The target was a DUF1436 domain-containing protein from Gammaproteobacteria. Its binding site spanned helices, strands and loops, mixing aromatic side chains with charged ones.

Target sequence: MTFNKDQDYWTRCYCTNEFLLIETQSGLGMVAADNLFPPHLLPPDIDNQSIGETILQALSDSRTLTVKECETFFDFEKGKEEYAAWVAMLMEKYGYKTKKSLFKNMKNCGIHCFNGVITISPTRHEKLEGWGREKGDGIEDVILSVDSSPTEIGAGLRLALSRCKG

Starting nanobody (VHH) sequence: EVQLLESGGGEVQPGGSLRLSCAASGFSFDYHEMSWYRQAPGKQREWVSHINFLGRTVYAESVKGRFTISRDNAKNTLYLQMSSLRAEDTAVYYCARLDFIRGVLDAVWGQGTLVTVKP

In silico complex, binder last:
């Protein structure tokens, strides 16, 4: 896989006891899930090589959009419908009976590639459907070379997930 | 509680300049993406500019080359430097903290500051 030196590439991981979801994010400065690329749904106990290969594929699919493309890409009404469908799909597939049960223990890590560096950012679960970071929270990013083996990248995500709080 | 307070609006002649500020509190500013929006009388709120937590900046075509977004993470302040102002820039300008989850915007808005560019 080839990554342009001056281009940002984004993915995001959502993890519960039932699944490890990795999805491509696209945009221009601001990013959101890119519906051209269906999320990768993996068993939560899958091997690190498979995780790393999935991360690299999802990163490579990340698009840098033009301002004009962003006007339709960030359609908030369509986004609400897509989010509702995403939630419904996860609840149906994994047997969650409420949104609360789906989200209450969900971990969220951002994954960024720029200039040959992969940064996996753990987050703090701040509200049911929201995650963030705070100054002084003690959360450290996991930093890897884009040339790291898929196994090393997968282990990096596992480490970042172990650092998530809330 | 999360608060965003805009300031720096006022009346200006065409071709003039203004600097808008947005003081942020109640959250870790440097970990959040920030935007400016504006709403002219009788029109829908429109996006003006965005800066992410890495400092990447993006501008609407109508303001590109005339407006500059910046942030001072030490002061928890977002800025919009506006130059070469035109009558069509007249609007209430809003600071926004944008949080996306799967494309759903979870925004916190300021109360706005009025910019009037005289004809």
């Amino acid at each position: 896989m080839t990554f342009n030196k001056d281009q940002d590439y984004w993915t995001r991981c959502y993890c519960t006891n039932e699944f490890l979801l990795i999805e491509t994010q696209s945009g221009l400065g601001m990013v959101a899930a890119d519906n051209l690329f269906p999320p990768h749904l993996l068993p939560p106990d899958i091997d690190n090589q498979s995780i790393g290969e999935t991360i690299l594929q999802a990163l490579s699919d990340s698009r840098t959009l033009t301002v004009k493309e962003c006007e339709t890409f960030f359609d908030f009404e369509k986004g609400k419908e897509e989010y509702a469908a995403w939630v419904a799909m996860l609840m149906e597939k994994y047997g969650y009976k409420t949104k609360k049960s789906l989200f209450k223990n969900m971990k969220n890590c951002g994954i960024h590639c720029f200039n040959g560096v992969i940064t996996i950012s753990p987050t703090r679960h701040e509200k049911l459907e929201g995650w963030g970071r705070e100054k002084g929270d003690g959360i450290e990013d996991v930093i890897l070379s884009v040339d790291s083996s898929p196994t090393e990248i997968g282990a990096g995500l596992r480490l970042a997930l172990s650092r998530c709080k809330g | 509680e999360v608060q965003l307070l805009e300031s720096g609006g006022g009346e200006v002649q065409p071709g003039g300049s203004l600097r808008l500020s947005c003081a942020a509190s109640g959250f870790s500013f440097d970990y959040h993406e920030m935007s400016w929006y504006r709403q002219a009388p009788g029109k829908q709120r429109e996006w003006v500019s965005h800066i992410n937590f890495l400092g990447r900046t993006v501008y609407a075509e109508s303001v590109k080359g005339r407006f500059t977004i910046s942030r001072d993470n030490a002061k928890n302040t977002l800025y919009l430097q506006m130059s070469s102002l035109r009558a069509e820039d007249t609007a209430v300008y809003y600071c926004a903290r944008l949080d996306f989850i799967r494309g759903v915007l979870d925004a916190v808005w300021g109360q706005g500051t009025l910019v009037t560019v005289k004809p």

All structures and binding outcomes here were computed, not measured. Residues are numbered sequentially along each chain, without an antibody scheme.

In the starting model, the binder's CDR1 lay against the target loop from Arg133 to Lys135, and CDR2 met target Asp8, Trp10, Phe114 and Leu28 to Met30. CDR3 reached target residues including Glu23, Phe76, Tyr83, Trp86 and Lys127. Each round made one mutation in the running best, initially the starting nanobody.

Round 1 set Val104Asp against the running best, and the variant was predicted to bind far more weakly. This CDR3 valine had rested against target Lys80 and Tyr83, whereas the aspartate variant could not be placed reliably. A carboxylate was probably a poor substitute for nonpolar contact with that helix.

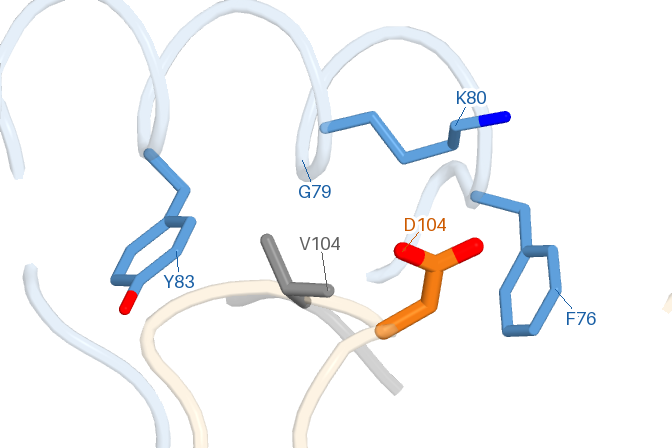
Val104Asp near target Phe76, Lys80 and Tyr83, with the old side chain gray, the new one orange and target residues blue. In every panel, a dashed line is a polar contact in that particular model; a bond that most other predictions lack is treated as absent in the text.

With Asp99Tyr in round 2, the predicted association improved. The CDR3 aspartate had made no lasting contact, but tyrosine lay against target Gly130 and Trp131 and hydrogen-bonded to the Trp131 backbone. The longer side chain apparently bridged a gap to that strand. This variant became the running best.

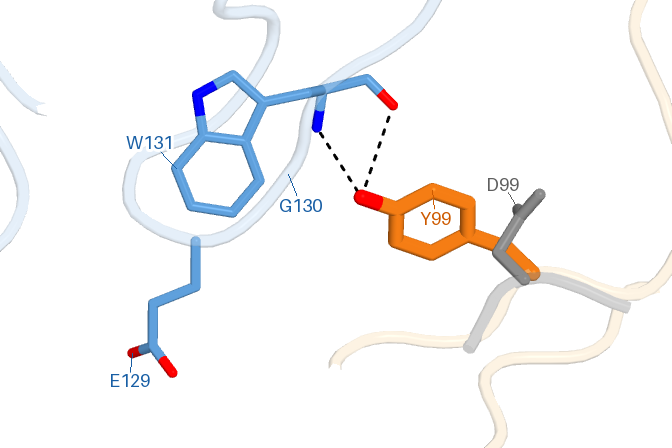
Asp99Tyr beside target Glu129, Gly130 and Trp131.

In round 3, Asp30Tyr was an affinity-reducing change in the model and was dropped. The CDR1 aspartate had only grazed target Lys135, and tyrosine found no steady partner. So small a change in contacts did not explain the loss.

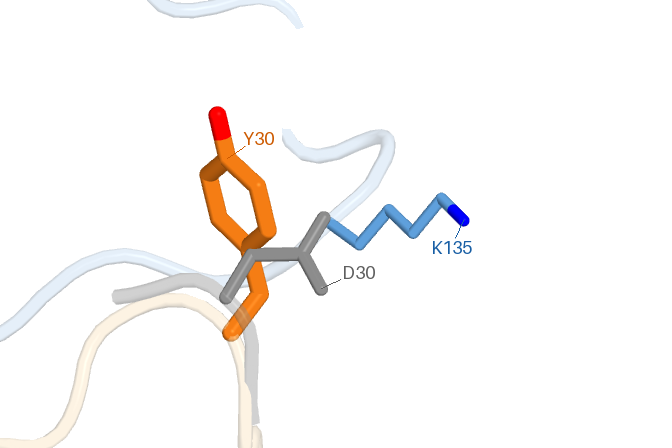
Asp30Tyr near target Lys135.

The thing to know about His50Ala, in round 4, is that it greatly weakened the predicted interaction. The CDR2 histidine had leaned on target Met30, and with alanine the complex had no dependable arrangement. A methyl group was probably too small to replace the ring.

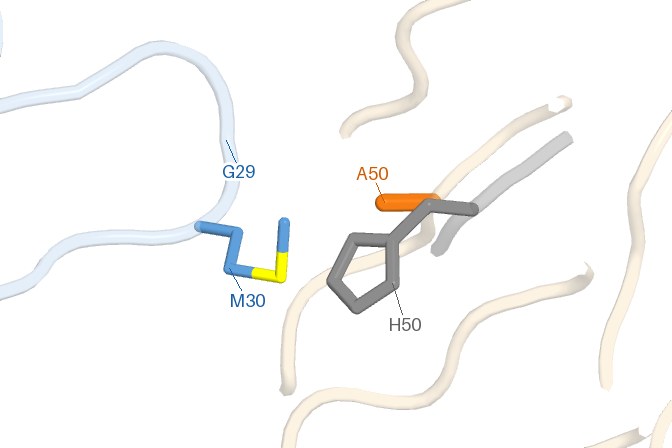
His50Ala beside target Gly29 and Met30.

Round 5 tried Tyr31Phe, and the computed call was no real difference. Either ring at this CDR1 position lay along target Arg133, Glu134 and Lys135, suggesting that the hydroxyl added little. Tyrosine stayed.

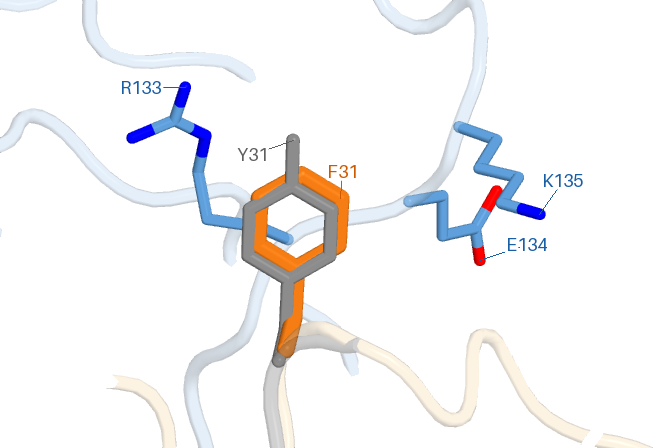
Tyr31Phe with target Arg133, Glu134 and Lys135.

Against the running best, round 6's Tyr99Trp variant was predicted to bind more weakly. Tryptophan kept the contact with target Gly130 and the hydrogen bond to the Trp131 backbone, but no longer packed against Trp131. The bulkier indole may have fitted the strand less well, and tyrosine was retained.

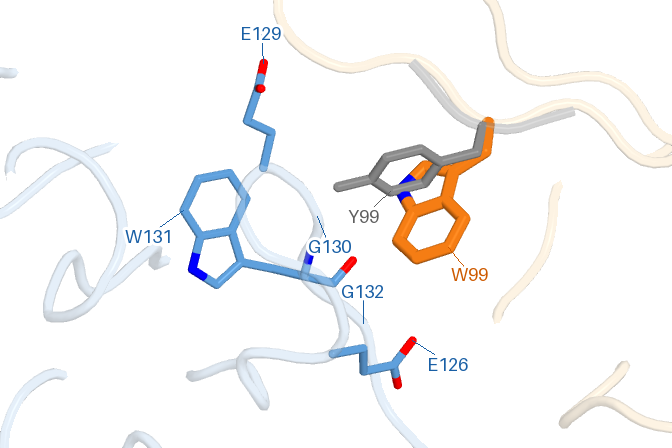
Tyr99Trp near target Glu129, Gly130, Trp131 and Gly132.

With Arg102Tyr in round 7, the modelled association deteriorated sharply. This CDR3 arginine had formed a salt bridge with target Glu23 while nestling against Ala33, Tyr83 and Trp86. The variant had no convincing binding position, perhaps because a rigid, neutral ring could not mimic a flexible chain with a charged tip.

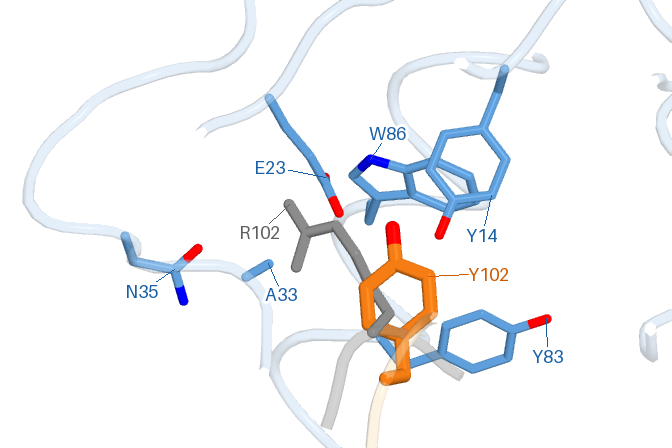
Arg102Tyr among target Glu23, Ala33, Tyr83 and Trp86.

Round 8's Arg102Leu was predicted to be a strongly affinity-reducing change. Again the binder could not be positioned with confidence. Leucine offered nonpolar surface but nothing to pair with target Glu23, which suggested that hydrophobicity alone was insufficient. Arginine stayed.

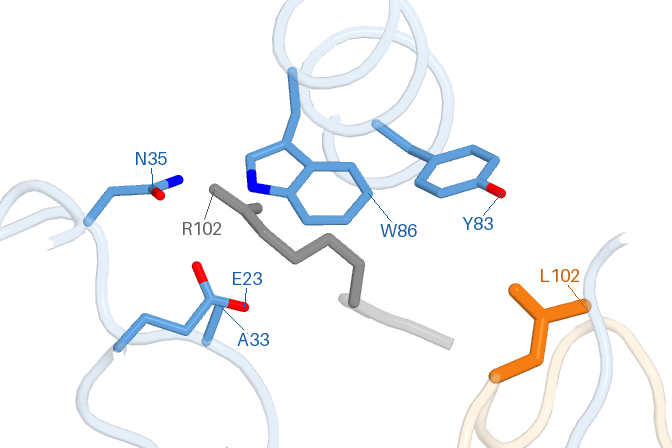
Arg102Leu laid onto the earlier design's pose, with target Glu23, Ala33, Tyr83 and Trp86.

Gly103Lys, in round 9, strengthened the predicted interaction. The CDR3 glycine had merely brushed target Ala32, Phe76 and Gly79. Lysine packed against target Ala32 and Phe73 and hydrogen-bonded to the Phe73 backbone, plausibly giving the loop another anchor. Next door, binder Arg102 gained a backbone-to-backbone hydrogen bond with target Ala33 and lost its packing against Glu23, though the salt bridge remained. The mutation was carried forward.

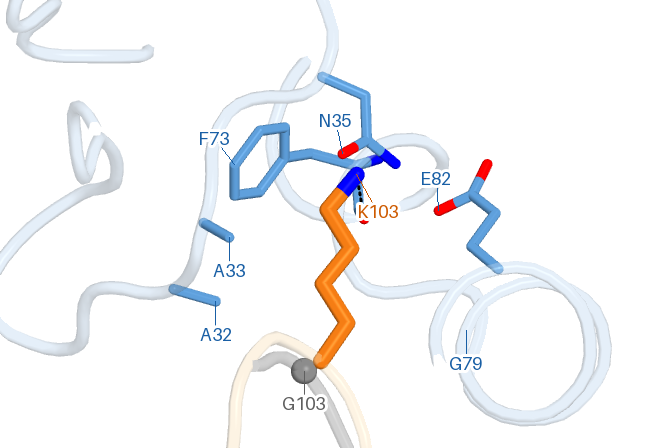
Gly103Lys near target Ala32, Phe73 and Gly79.

For Ser28Lys in round 10, the computed call was far worse. The CDR1 serine had touched target Glu134 and hydrogen-bonded to the Lys135 backbone. Lysine spread along target Arg133 to Lys135 without that bond. Losing it, or placing a positive charge near two basic residues, may have outweighed the broader contact.

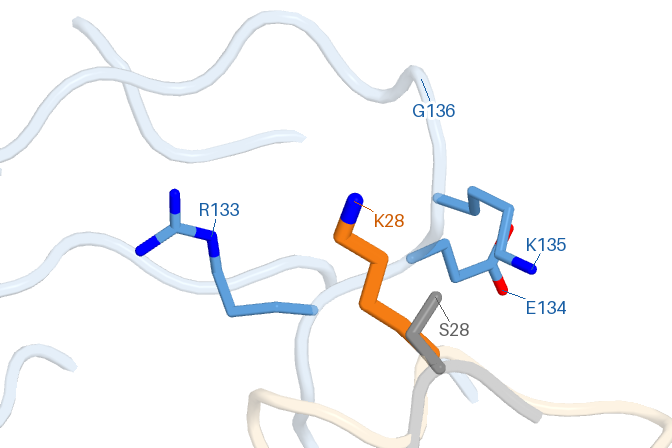
Ser28Lys beside target Arg133, Glu134 and Lys135.

Round 11's Tyr31Ser variant was expected to bind more weakly than the running best. Serine made a hydrogen bond to the backbone of target Arg133 but gave up the ring's packing along Arg133 to Lys135. Since phenylalanine had been tolerated, the ring seemed to be what mattered.

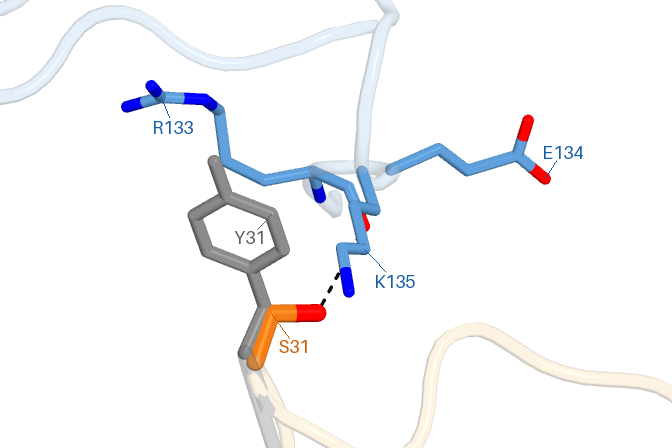
Tyr31Ser with target Arg133, Glu134 and Lys135.

With Arg102Asn in round 12, the predicted association deteriorated. Asparagine kept the backbone bond to target Ala33 and the contacts with Tyr83 and Trp86, and its backbone bonded to target Tyr14. However, the Glu23 salt bridge became a hydrogen bond, probably a poorer anchor. Among other shifts, binder Tyr99 exchanged target Gly130 and Trp131 for a hydrogen bond to Asn108, and binder Lys103 stopped packing against target Phe73. Arginine was kept.

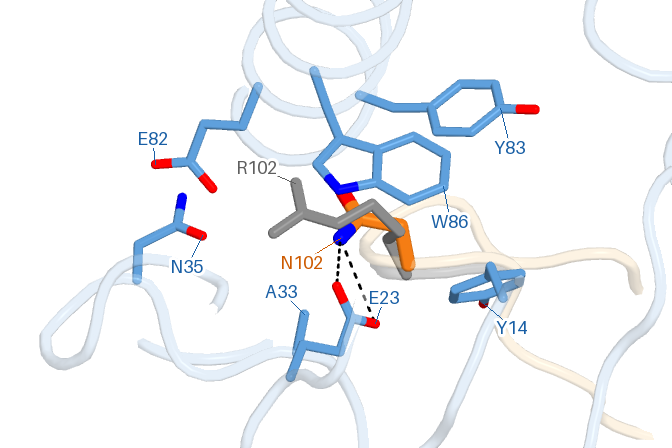
Arg102Asn among target Tyr14, Glu23, Ala33, Tyr83 and Trp86.

In round 13, Phe100Leu was an affinity-enhancing change in the model and entered the running best. The CDR3 phenylalanine had contacted target Met30, Phe74 and Phe76, while leucine kept only Met30 and Phe76. A smaller hydrophobic side chain may have sat more comfortably, but the contacts alone did not account for the gain.

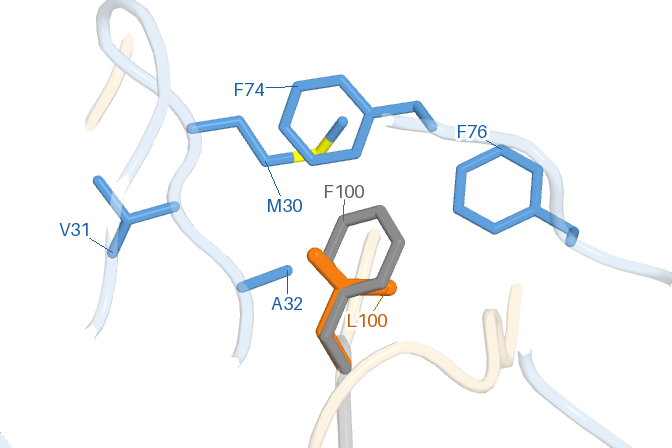
Phe100Leu beside target Met30, Phe74 and Phe76.

Ile101Leu, in round 14, left the predicted interaction essentially alone. Both isomers at this CDR3 position met target Tyr83, Glu129 and Trp131. Leucine also reached target Tyr14, and binder Leu100 picked up target Phe74, without evident benefit. Isoleucine stayed.

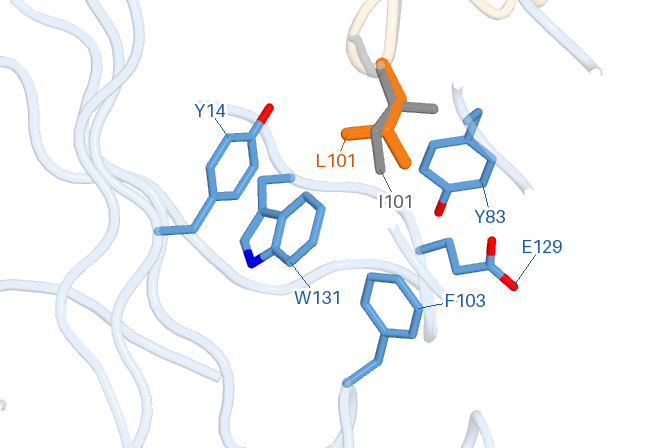
Ile101Leu near target Tyr14, Tyr83, Glu129 and Trp131.

Round 15 tested Glu33Asp, and the computed call was about the same. Both acids at this CDR1 position only skimmed target Gly29 and Met30, so shortening the side chain probably had little to disturb. Glutamate was retained.

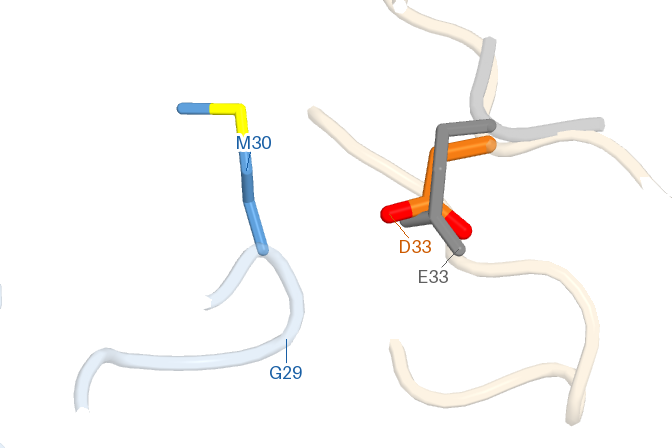
Glu33Asp near target Gly29 and Met30.

In round 16, the Asp30Trp variant and the running best were predicted to bind about equally. Where aspartate had hardly reached the target, tryptophan covered Arg133 to Lys135. Binder Ser28 moved its hydrogen bond from the backbone of target Lys135 to that of Arg133, binder Tyr31 gained target Gly132, and both lost target Glu134. These gains and losses may have cancelled, and aspartate stayed.

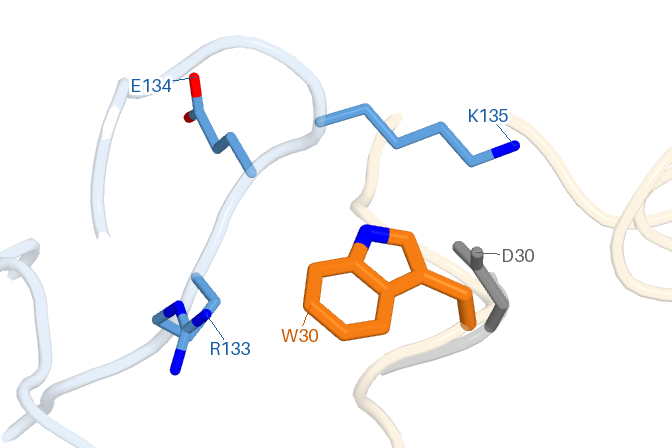
Asp30Trp beside target Arg133, Glu134 and Lys135.

With Arg102Leu in round 17, now alongside binder Leu100 and Lys103, the modelled association deteriorated. Leucine still touched target Ala33, Tyr83 and Trp86 but lacked the Glu23 salt bridge and the hydrogen bonds to Ala33 and Asn35. Binder Ile101 also lost target Glu129, and binder Lys103 lost target Ala32. The penalty was milder than in round 8, perhaps because the altered neighbours supported the loop, but arginine remained.

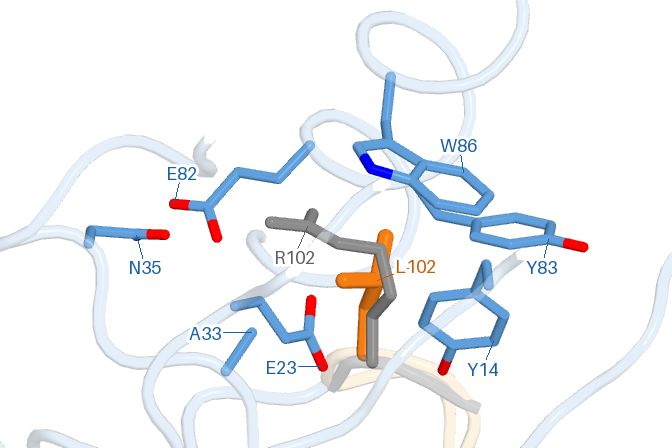
Arg102Leu among target Glu23, Ala33, Asn35, Tyr83 and Trp86.

Round 18's Lys103Asn was predicted to be roughly affinity-neutral and was not adopted. Asparagine traded lysine's contacts at target Ala32 and Phe73 for packing against Gly79 and a hydrogen bond to Glu82. Binder Leu100 gained target Ala32, while binder Ile101 lost target Glu129 and Trp131. A positive charge therefore seemed unnecessary here, given another way to hydrogen-bond.

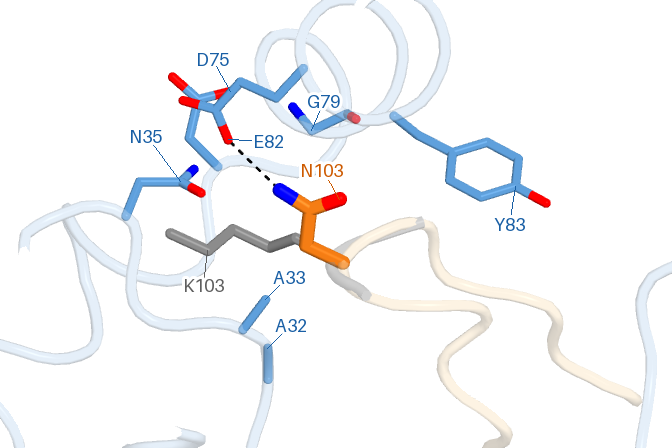
Lys103Asn near target Ala32, Gly79 and Glu82.

The overall best design carried Asp99Tyr/Phe100Leu/Gly103Lys. It was predicted to bind far better than the start, with a confidently modelled interface.

Final sequence: EVQLLESGGGEVQPGGSLRLSCAASGFSFDYHEMSWYRQAPGKQREWVSHINFLGRTVYAESVKGRFTISRDNAKNTLYLQMSSLRAEDTAVYYCARLYLIRKVLDAVWGQGTLVTVKP

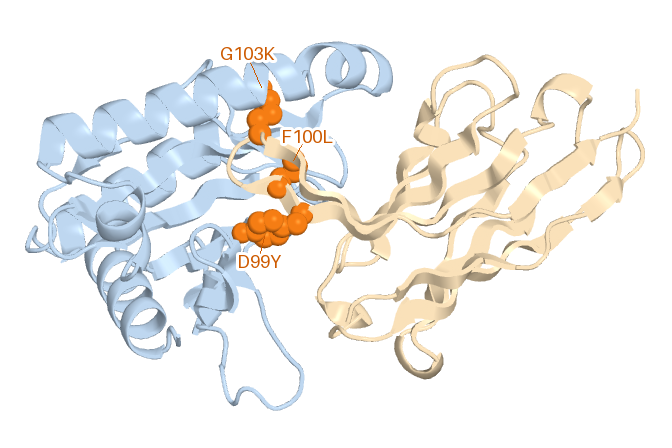
The whole final complex, with the target pale blue, the binder pale orange and the side chains of Asp99Tyr/Phe100Leu/Gly103Lys as orange spheres.

The predictions favored an interface carried largely by CDR3. Binder position 102 called for arginine, paired with target Glu23 and lying against Tyr83 and Trp86. Around it, the binder did best with tyrosine at 99, leucine at 100, isoleucine or leucine at 101, a hydrogen-bonding lysine or asparagine at 103, and valine at 104. Outside CDR3, the models favored binder His50 against target Met30, with binder Ser28 and an aromatic ring at 31 along the target's Arg133 to Lys135 loop. The salt bridges from binder Arg56 and Asp106 to target Asp8 and Lys127, respectively, were present in the starting and final models but went untested.

The binder changes that the predictions most disfavored were replacing Arg102, putting aspartate at 104, trimming His50 to alanine and placing lysine at 28. Tryptophan at 99, serine at 31 and tyrosine at 30 also cost predicted affinity. Touching more of the target was not enough in itself, and the fit and chemistry of each side chain appeared to matter more.